The target is an isochorismatase-like domain-containing protein.

Target sequence: MACIPGALPFAFDFDPASTALIVIDMQRDFVEPGGFGASLGNDVTRLQAIIPTVAALIQAARNAGLPVIHTRECHKPDLSDLPPAKRDRGSPSLRIGDPGPMGRILIAGEPGADIIPELAPLPAEIVLDKPGKGAFYATPLADHLARLGVRSLIFAGVTTEVCVQTTMREANDRGFACLLAEDATESYFPAFKAAAVKMIRAQGGIVGWTAFTAEIATALKGGAE

Starting binder sequence: SEKEAENKAAINKMQLEAREAAAAYFEELKKLNPKLAQEFQAEAYPAEDELSDFLYENADDIEKVKKRLEEMLKELKESYEKYKKLAQ

This is the structural model for those sequences.
Amino acid sequence: MACIPGALPFAFDFDPASTALIVIDMQRDFVEPGGFGASLGNDVTRLQAIIPTVAALIQAARNAGLPVIHTRECHKPDLSDLPPAKRDRGSPSLRIGDPGPMGRILIAGEPGADIIPELAPLPAEIVLDKPGKGAFYATPLADHLARLGVRSLIFAGVTTEVCVQTTMREANDRGFACLLAEDATESYFPAFKAAAVKMIRAQGGIVGWTAFTAEIATALKGGAE
Amino acid sequence: SEKEAENKAAINKMQLEAREAAAAYFEELKKLNPKLAQEFQAEAYPAEDELSDFLYENADDIEKVKKRLEEMLKELKESYEKYKKLAQ
């Protein structure tokens, strides 16, 4: 058993042997200056700033023997998994599936959909392609977690208020204990990150707990087998 | 951008110091009186949430952020000493 005494809203106890790290959507299209996110006018520097922290969290999870699951928001080349409502929102000249600065926008197999090289997954780590904002919808995530005996999840990645929070809420509804590494997640909008973090831990942890990566790493060293 | 990353790292480190102090105080109080420890925690937690808003709204003013964090650490210690005295 491991404990994060400084977790909010209160100390978080977990078993590392039934815990996985989920790293949400650290993709070139969202994080890099030449990607889809930047092309929409977003300032990617906030997302780039967490890369070293996410890397440190991944390494701590690897050292402790936790399964590491990476997600990518992306669609099949034939767009068969892309609802019209999702395709049609935003700019008509910059839609999912259209040519973009890093290949076809958010398409599996294109450079923009790849996880950034700084956080490259290891061969044994799960890379999960998701057509939605949450990682459980229309993916085998629940089956993977059941097979791995996972009951607790640590979350990192982007964006805090969209794909990270949606996935945490899906996991919470499914009965997982959820912990957000609050310095290993970021938004294009600082107010949205602040609000999402508060929503997660409000009302006695209505969605889950939050902690800093250094606290999580310390707990993993003390609890690992 | 490099300056922004350095400021963010400094703010996160100071927040972590406050978290570690609050956790240590809570554990000490829990050994003495678990009910008073919970009251301490209930007093400390809303300040942490208000601090989070303050920090993101004032990220460009590192000196203002440092001052607020120093004040919070002082307030946290004062609250701990109050509850420790009550627990004795």

Every structure and binding outcome described here was predicted by computation rather than measured.

## Variant 1: position 23

Binder Ala23, which rested against target Pro5 from the first helix, was changed to Glu. The predicted effect on binding, judged against the starting design, was a reduction. The variant could not be placed reliably on the target, so a lack of room for the larger, charged side chain is only a guess. Ala23 stayed.

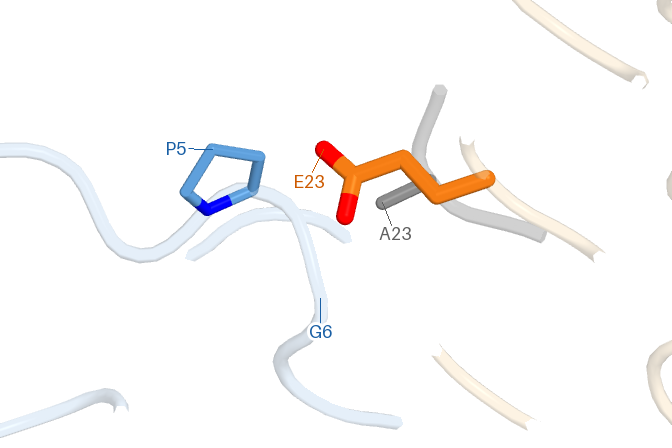
Ala23 to Glu, with the old side chain in gray, the new one in orange, and target Pro5 and Gly6 in blue. Here and below, any dashes link polar atoms that lie close in one sampled model; only those that persist from model to model count as bonds in the text.

## Variant 2: position 16

Binder Leu16, touching target Phe212 and Glu215 from the first helix, became Ile. For this binder, the change was predicted to help binding greatly, and it was carried forward.

Ile touched the same two residues. Elsewhere, binder Lys8 lost its salt bridge to target Glu186, and binder Glu20 came near the like-charged target Glu215. These contacts do not explain the gain, though Ile, branching closer to the backbone, may have fitted the surface better.

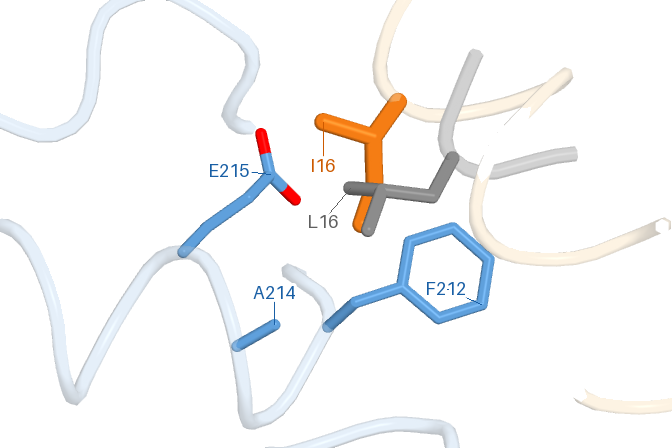
Leu16 to Ile, beside target Phe212, Ala214 and Glu215.

## Variant 3: positions 19 and 20

A variant with Arg19 to Val and Glu20 to Arg was built from the best design so far. In the binder's first helix, Arg19 had touched target Gly6, Leu8 and Phe212 and formed a salt bridge with Glu182, while binder Glu20 lay near target Glu215.

It was predicted to be much the weaker binder and was dropped. No dependable bound structure emerged. Losing the Arg19 contacts is a plausible cause, but the two changes cannot be separated.

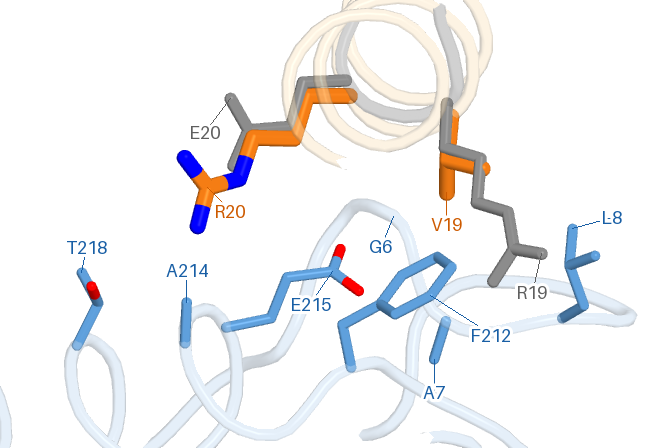
Arg19 to Val and Glu20 to Arg, laid onto the earlier pose near target Gly6, Leu8, Phe212 and Glu215.

## Variant 4: positions 49 and 56

In the binder's second helix, Asp49 became Met and Tyr56 became Ile. The aspartate had touched target Lys198 and paired with Arg201, and the tyrosine had lain against target Pro190 and Ala191. Following these changes, the target was expected to be bound worse than by the best design so far, and neither was kept.

Met49 still reached Lys198 but could not form the salt bridge, Ile56 only grazed the target, and binder Tyr45 lost contact with target Leu8. Either the missing charge or the looser packing could have been responsible.

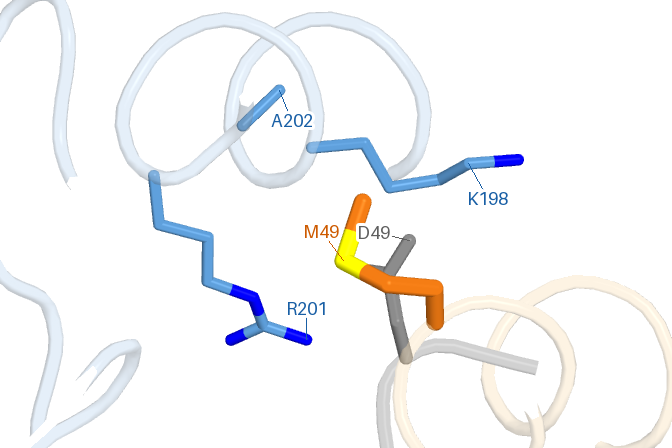
Asp49 to Met, with target Lys198, Arg201 and Ala202.

## Variant 5: position 16

Binder Ile16, in contact with target Phe212 and Glu215, was shortened to Val. With this change, the modelled binder appeared to hold the target less tightly, so Ile remained. Val reached both partners and shares the branching of Ile, which suggests that the extra carbon of Ile filled useful space.

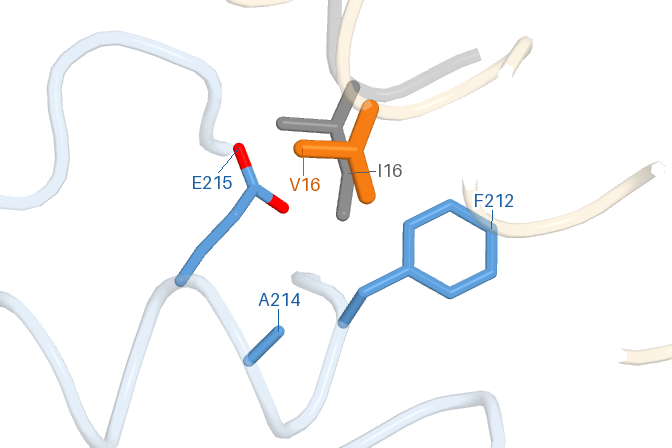
Ile16 to Val, next to target Phe212, Ala214 and Glu215.

## Variant 6: positions 19, 45 and 56

This variant combined Arg19 to Tyr, Tyr45 to Gly and Tyr56 to Ile. On the target, the arginine had paired with Glu182, and the tyrosine at 56 had met Pro190 and Ala191. Binder Tyr45, in the second helix, had covered target Leu8 and Pro9 and hydrogen-bonded to the backbone of Arg201.

The computed effect on binding, against the best design so far, was a large reduction, and the changes were discarded. The binder's placement was uncertain. Altering three contact points probably removed too much, though no single change can be blamed.

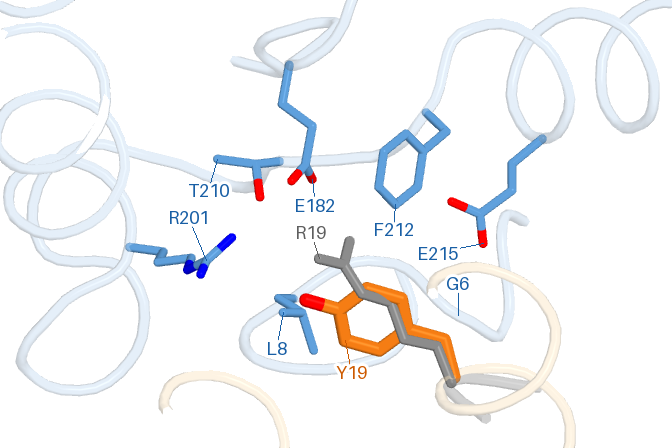
Arg19 to Tyr, superimposed on the earlier pose among target Gly6, Leu8, Glu182, Arg201 and Phe212.

## Variant 7: position 12

Binder Asn12, which met target Phe212 from the first helix, became Trp. For this binder, the change was predicted to hinder binding severely and was not kept. Trp touched target Asp183 as well as Phe212, so the loss did not reflect fewer partners. Its rigid double ring may have been too bulky to sit comfortably there.

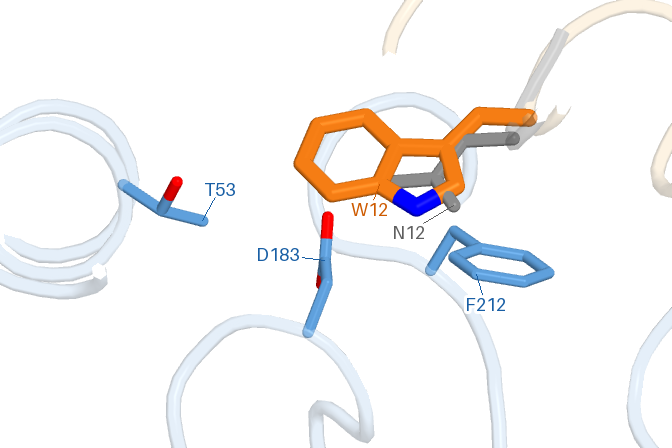
Asn12 to Trp, with target Thr53, Asp183 and Phe212.

## Variant 8: position 12

The Asn12 to Glu variant was built from the best design so far, altering the same neighbor of target Phe212. It was predicted to be neither clearly stronger nor weaker, and Asn stayed.

Glu kept the Phe212 contact while sitting near the negatively charged target Asp183, and binder Tyr45 lost touch with target Leu8. Any repulsion was apparently mild or offset by the packing.

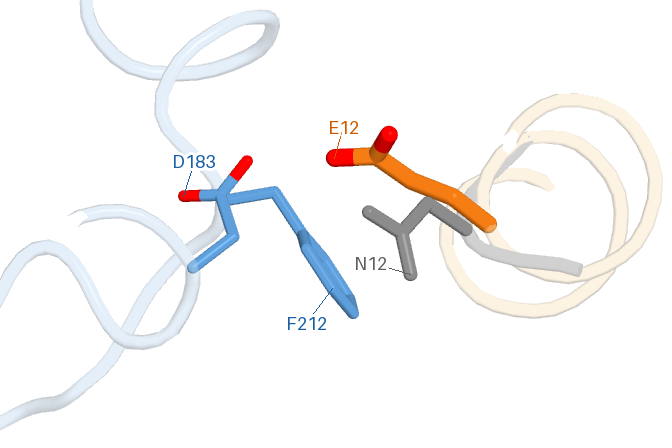
Asn12 to Glu, beside target Asp183 and Phe212.

## Variant 9: positions 16 and 19

Ile16 to Val and Arg19 to Ala trimmed two binder side chains that touched target Phe212, the arginine also pairing with target Glu182. Following these changes, the target was expected to be bound far worse than by the best design so far, and both were dropped.

The complex could not be modelled with confidence. Val16 alone had cost less, which points to the removal of Arg19 as the source of the further loss.

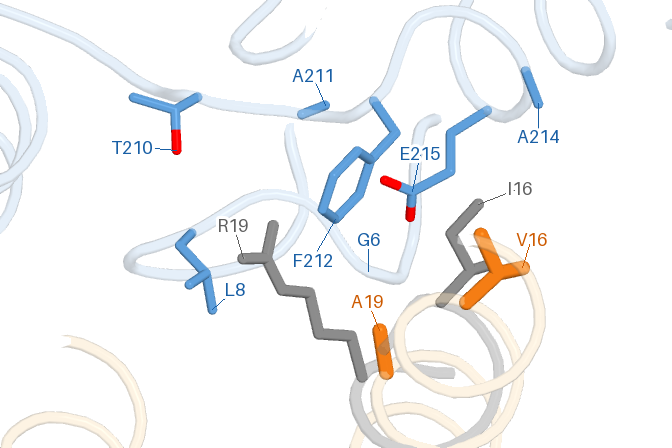
Arg19 to Ala and Ile16 to Val, laid onto the earlier pose near target Gly6, Leu8, Phe212 and Glu215.

## Variant 10: position 12

Binder Asn12, still lying against target Phe212, was changed to Ile. With this change, the binder appeared in the prediction to grip the target more tightly, and Ile12 was carried forward.

Phe212 remained its partner, although binder Tyr45 lost its contact with target Leu8. A compact hydrophobic side chain probably suited the aromatic ring better than polar Asn or Glu, without the bulk of Trp.

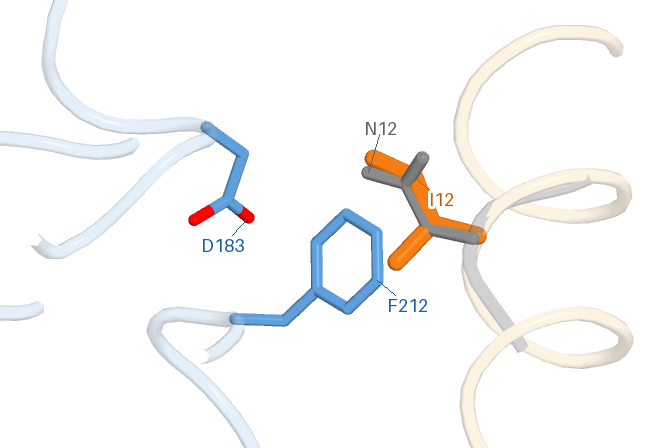
Asn12 to Ile, beside target Asp183 and Phe212.

## Variant 11: position 56

Binder Tyr56, resting on target Pro190 and Ala191, became Phe. The predicted effect on binding, judged against the best design so far, was about neutral, and Tyr was retained. Phe kept both contacts and added target Ala194, so the hydroxyl seemed to contribute little.

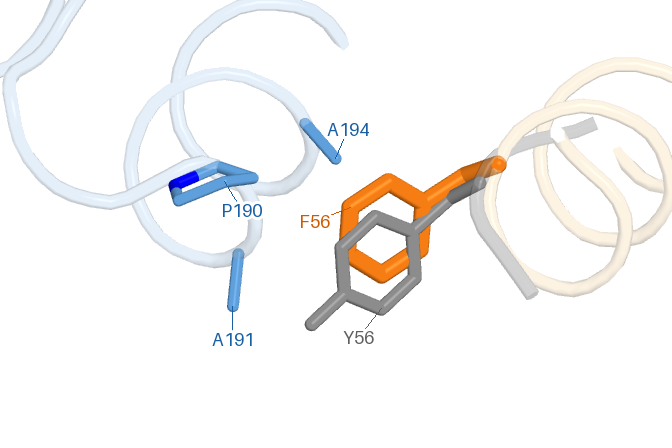
Tyr56 to Phe, with target Pro190, Ala191 and Ala194.

## Variant 12: positions 19, 48 and 49

Arg19 to Gly, Glu48 to Tyr and Asp49 to Thr were made together. Binder Arg19 and Asp49 had formed salt bridges with target Glu182 and Arg201 respectively, and binder Glu48 had touched target Leu8. For this binder, the combination was predicted to hinder binding greatly and was set aside.

No trustworthy binding arrangement was found. Both salt bridges had become impossible, and glycine tends to destabilize a helix, but the share of each change is unknown.

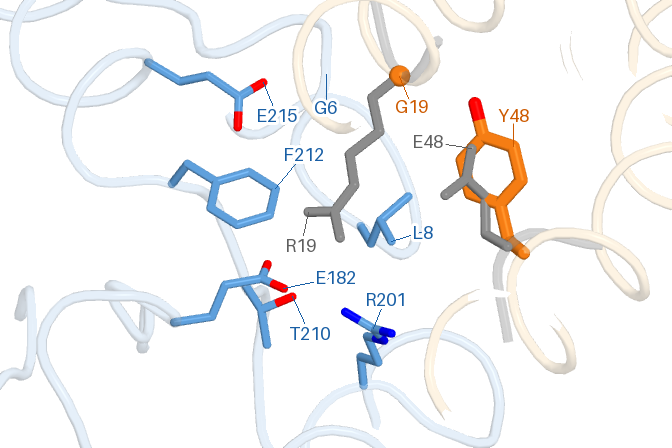
Arg19 to Gly and Glu48 to Tyr, superimposed on the earlier pose near target Leu8, Glu182, Arg201 and Phe212.

## Variant 13: positions 16 and 48

A variant with Ile16 to Leu and Glu48 to Ile was built from the best design so far. The isoleucine had touched target Phe212 and Glu215, and the glutamate target Leu8. It was predicted to be the weaker binder and was not kept.

Both positions retained their partners, and binder Gln41 gained contacts with target Phe10 and Ala11. However, binder Arg19 left target Gly6, binder Tyr45 lost its hydrogen bond to target Arg201, and binder Lys8 approached the like-charged target Arg46. Given the earlier comparison of Leu and Ile, position 16 is the likelier cause.

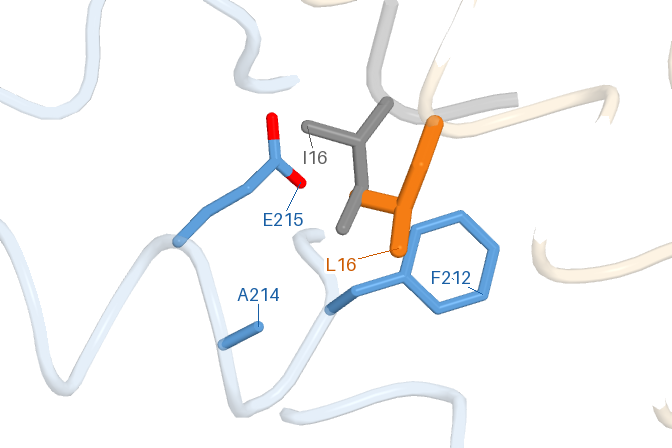
Ile16 to Leu, next to target Phe212, Ala214 and Glu215.

## Variant 14: position 19

Binder Arg19, which touched target Gly6, Leu8 and Phe212 and paired with Glu182, became Lys. Following this change, the target was expected to be bound far worse than by the best design so far, so Arg stayed.

Lys still touched Gly6 and Phe212 and hydrogen-bonded to the Gly6 backbone, but it lost Leu8 and paired with target Glu215 instead of Glu182. Positive charge alone was evidently insufficient. The site probably needs the reach and flat guanidinium group of arginine.

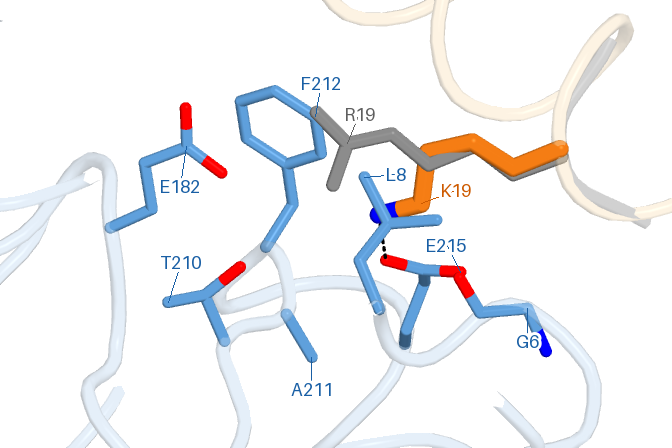
Arg19 to Lys, among target Gly6, Leu8, Glu182, Phe212 and Glu215.

## Variant 15: positions 15 and 49

Binder Gln15, touching target Phe212 from the first helix, became Leu, and binder Asp49, engaging target Lys198 and Arg201, became Glu. With these changes, the modelled binder appeared to hold the target more tightly, and both were carried forward.

Leu15 lay against Phe212, while Glu49 kept the Arg201 salt bridge but left Lys198. Binder Ile12 and Tyr45 picked up target Asp183 and Leu8 respectively. Binder Ser52 lost a hydrogen bond to Arg201, and binder Tyr56 left target Pro190 and Ala191. More hydrophobic cover for Phe212 or a better-placed carboxylate could explain the gain, but neither change was tried alone.

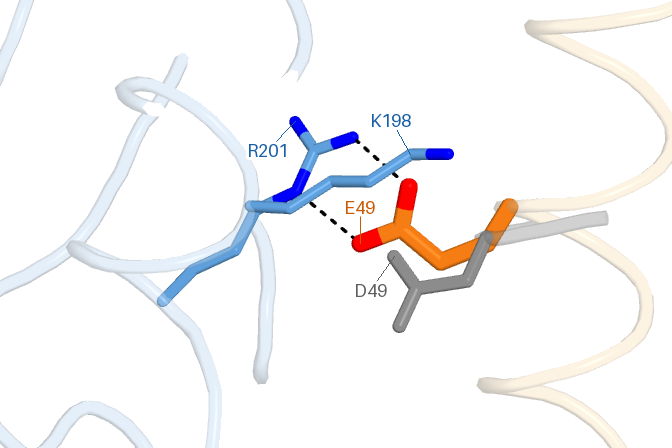
Asp49 to Glu, with target Lys198 and Arg201.

## Variant 16: position 26

Binder Phe26, a first-helix residue without any consistent target contact, became Leu. The computed effect on binding, against the best design so far, was essentially neutral, and Phe remained. Leu made no lasting contact either, as would be expected for a position outside the interface.

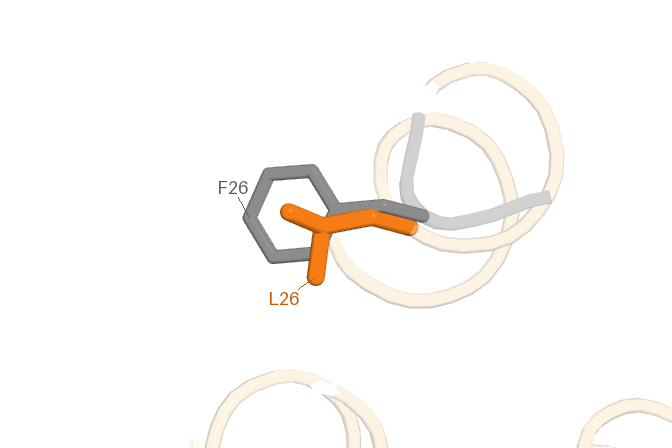
Phe26 to Leu, with no target residue near enough to be drawn.

## Variant 17: positions 45, 48 and 72

This variant combined Tyr45 to Phe, Glu48 to Leu and Met72 to Phe. The tyrosine had touched target Leu8, Pro9 and Arg201, and the glutamate Leu8, while the methionine, in the binder's third helix, had no regular partner on the target. For this binder, the combination was predicted to help binding, and all three changes were kept.

Phe45 held the same partners, Leu48 only brushed Leu8, and Phe72 made no persistent target contact. The contacts do not account for the improvement, and no one change can take the credit.

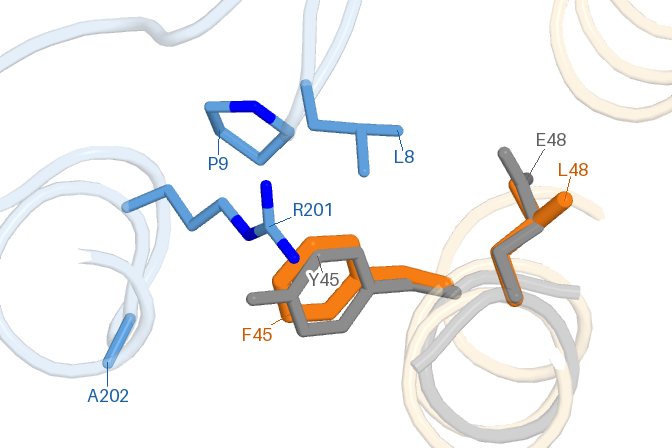
Tyr45 to Phe and Glu48 to Leu, with target Leu8, Pro9, Arg201 and Ala202.

## What the target wants from a binder

Variant 17 was the best design overall, predicted to bind far better than the start. It carried Asn12 to Ile, Gln15 to Leu, Leu16 to Ile, Tyr45 to Phe, Glu48 to Leu, Asp49 to Glu and Met72 to Phe.

Final binder sequence: SEKEAENKAAIIKMLIEAREAAAAYFEELKKLNPKLAQEFQAEAFPALEELSDFLYENADDIEKVKKRLEEFLKELKESYEKYKKLAQ

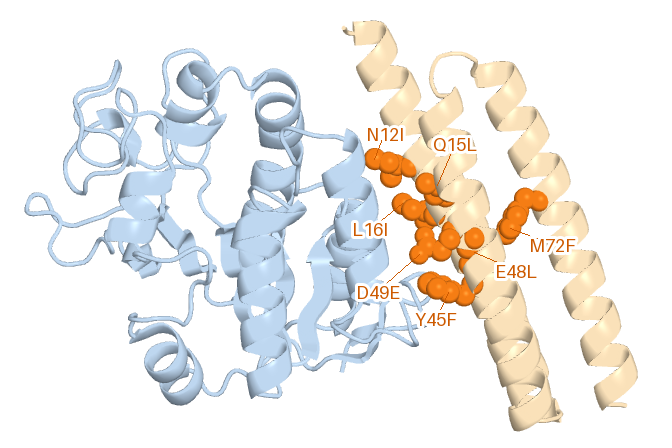
The whole final complex, with the target in pale blue, the binder in pale orange and the side chains that differ from the start as orange spheres.

The predictions favor a first helix that surrounds target Phe212 with medium-sized aliphatic side chains: Ile at 12 and 16, each supported by a single change, and perhaps Leu at 15. They strongly favor Arg at 19, reaching target Glu182 while lying against Gly6, Leu8 and Phe212. Every variant without it fared far worse.

On the second helix, the favored designs put an aromatic ring at 45 against target Leu8 and Pro9, and acidic residues at 49 and 53 opposite target Arg201 and Lys198. This evidence is softer, since 45 and 49 never changed alone and 53 never changed. Leu at 26 and Phe at 56 made little difference.

The predictions argue against replacing binder Arg19, even with Lys, and against Trp at 12, Leu or Val at 16, and Glu in place of the small Ala23 beside target Pro5.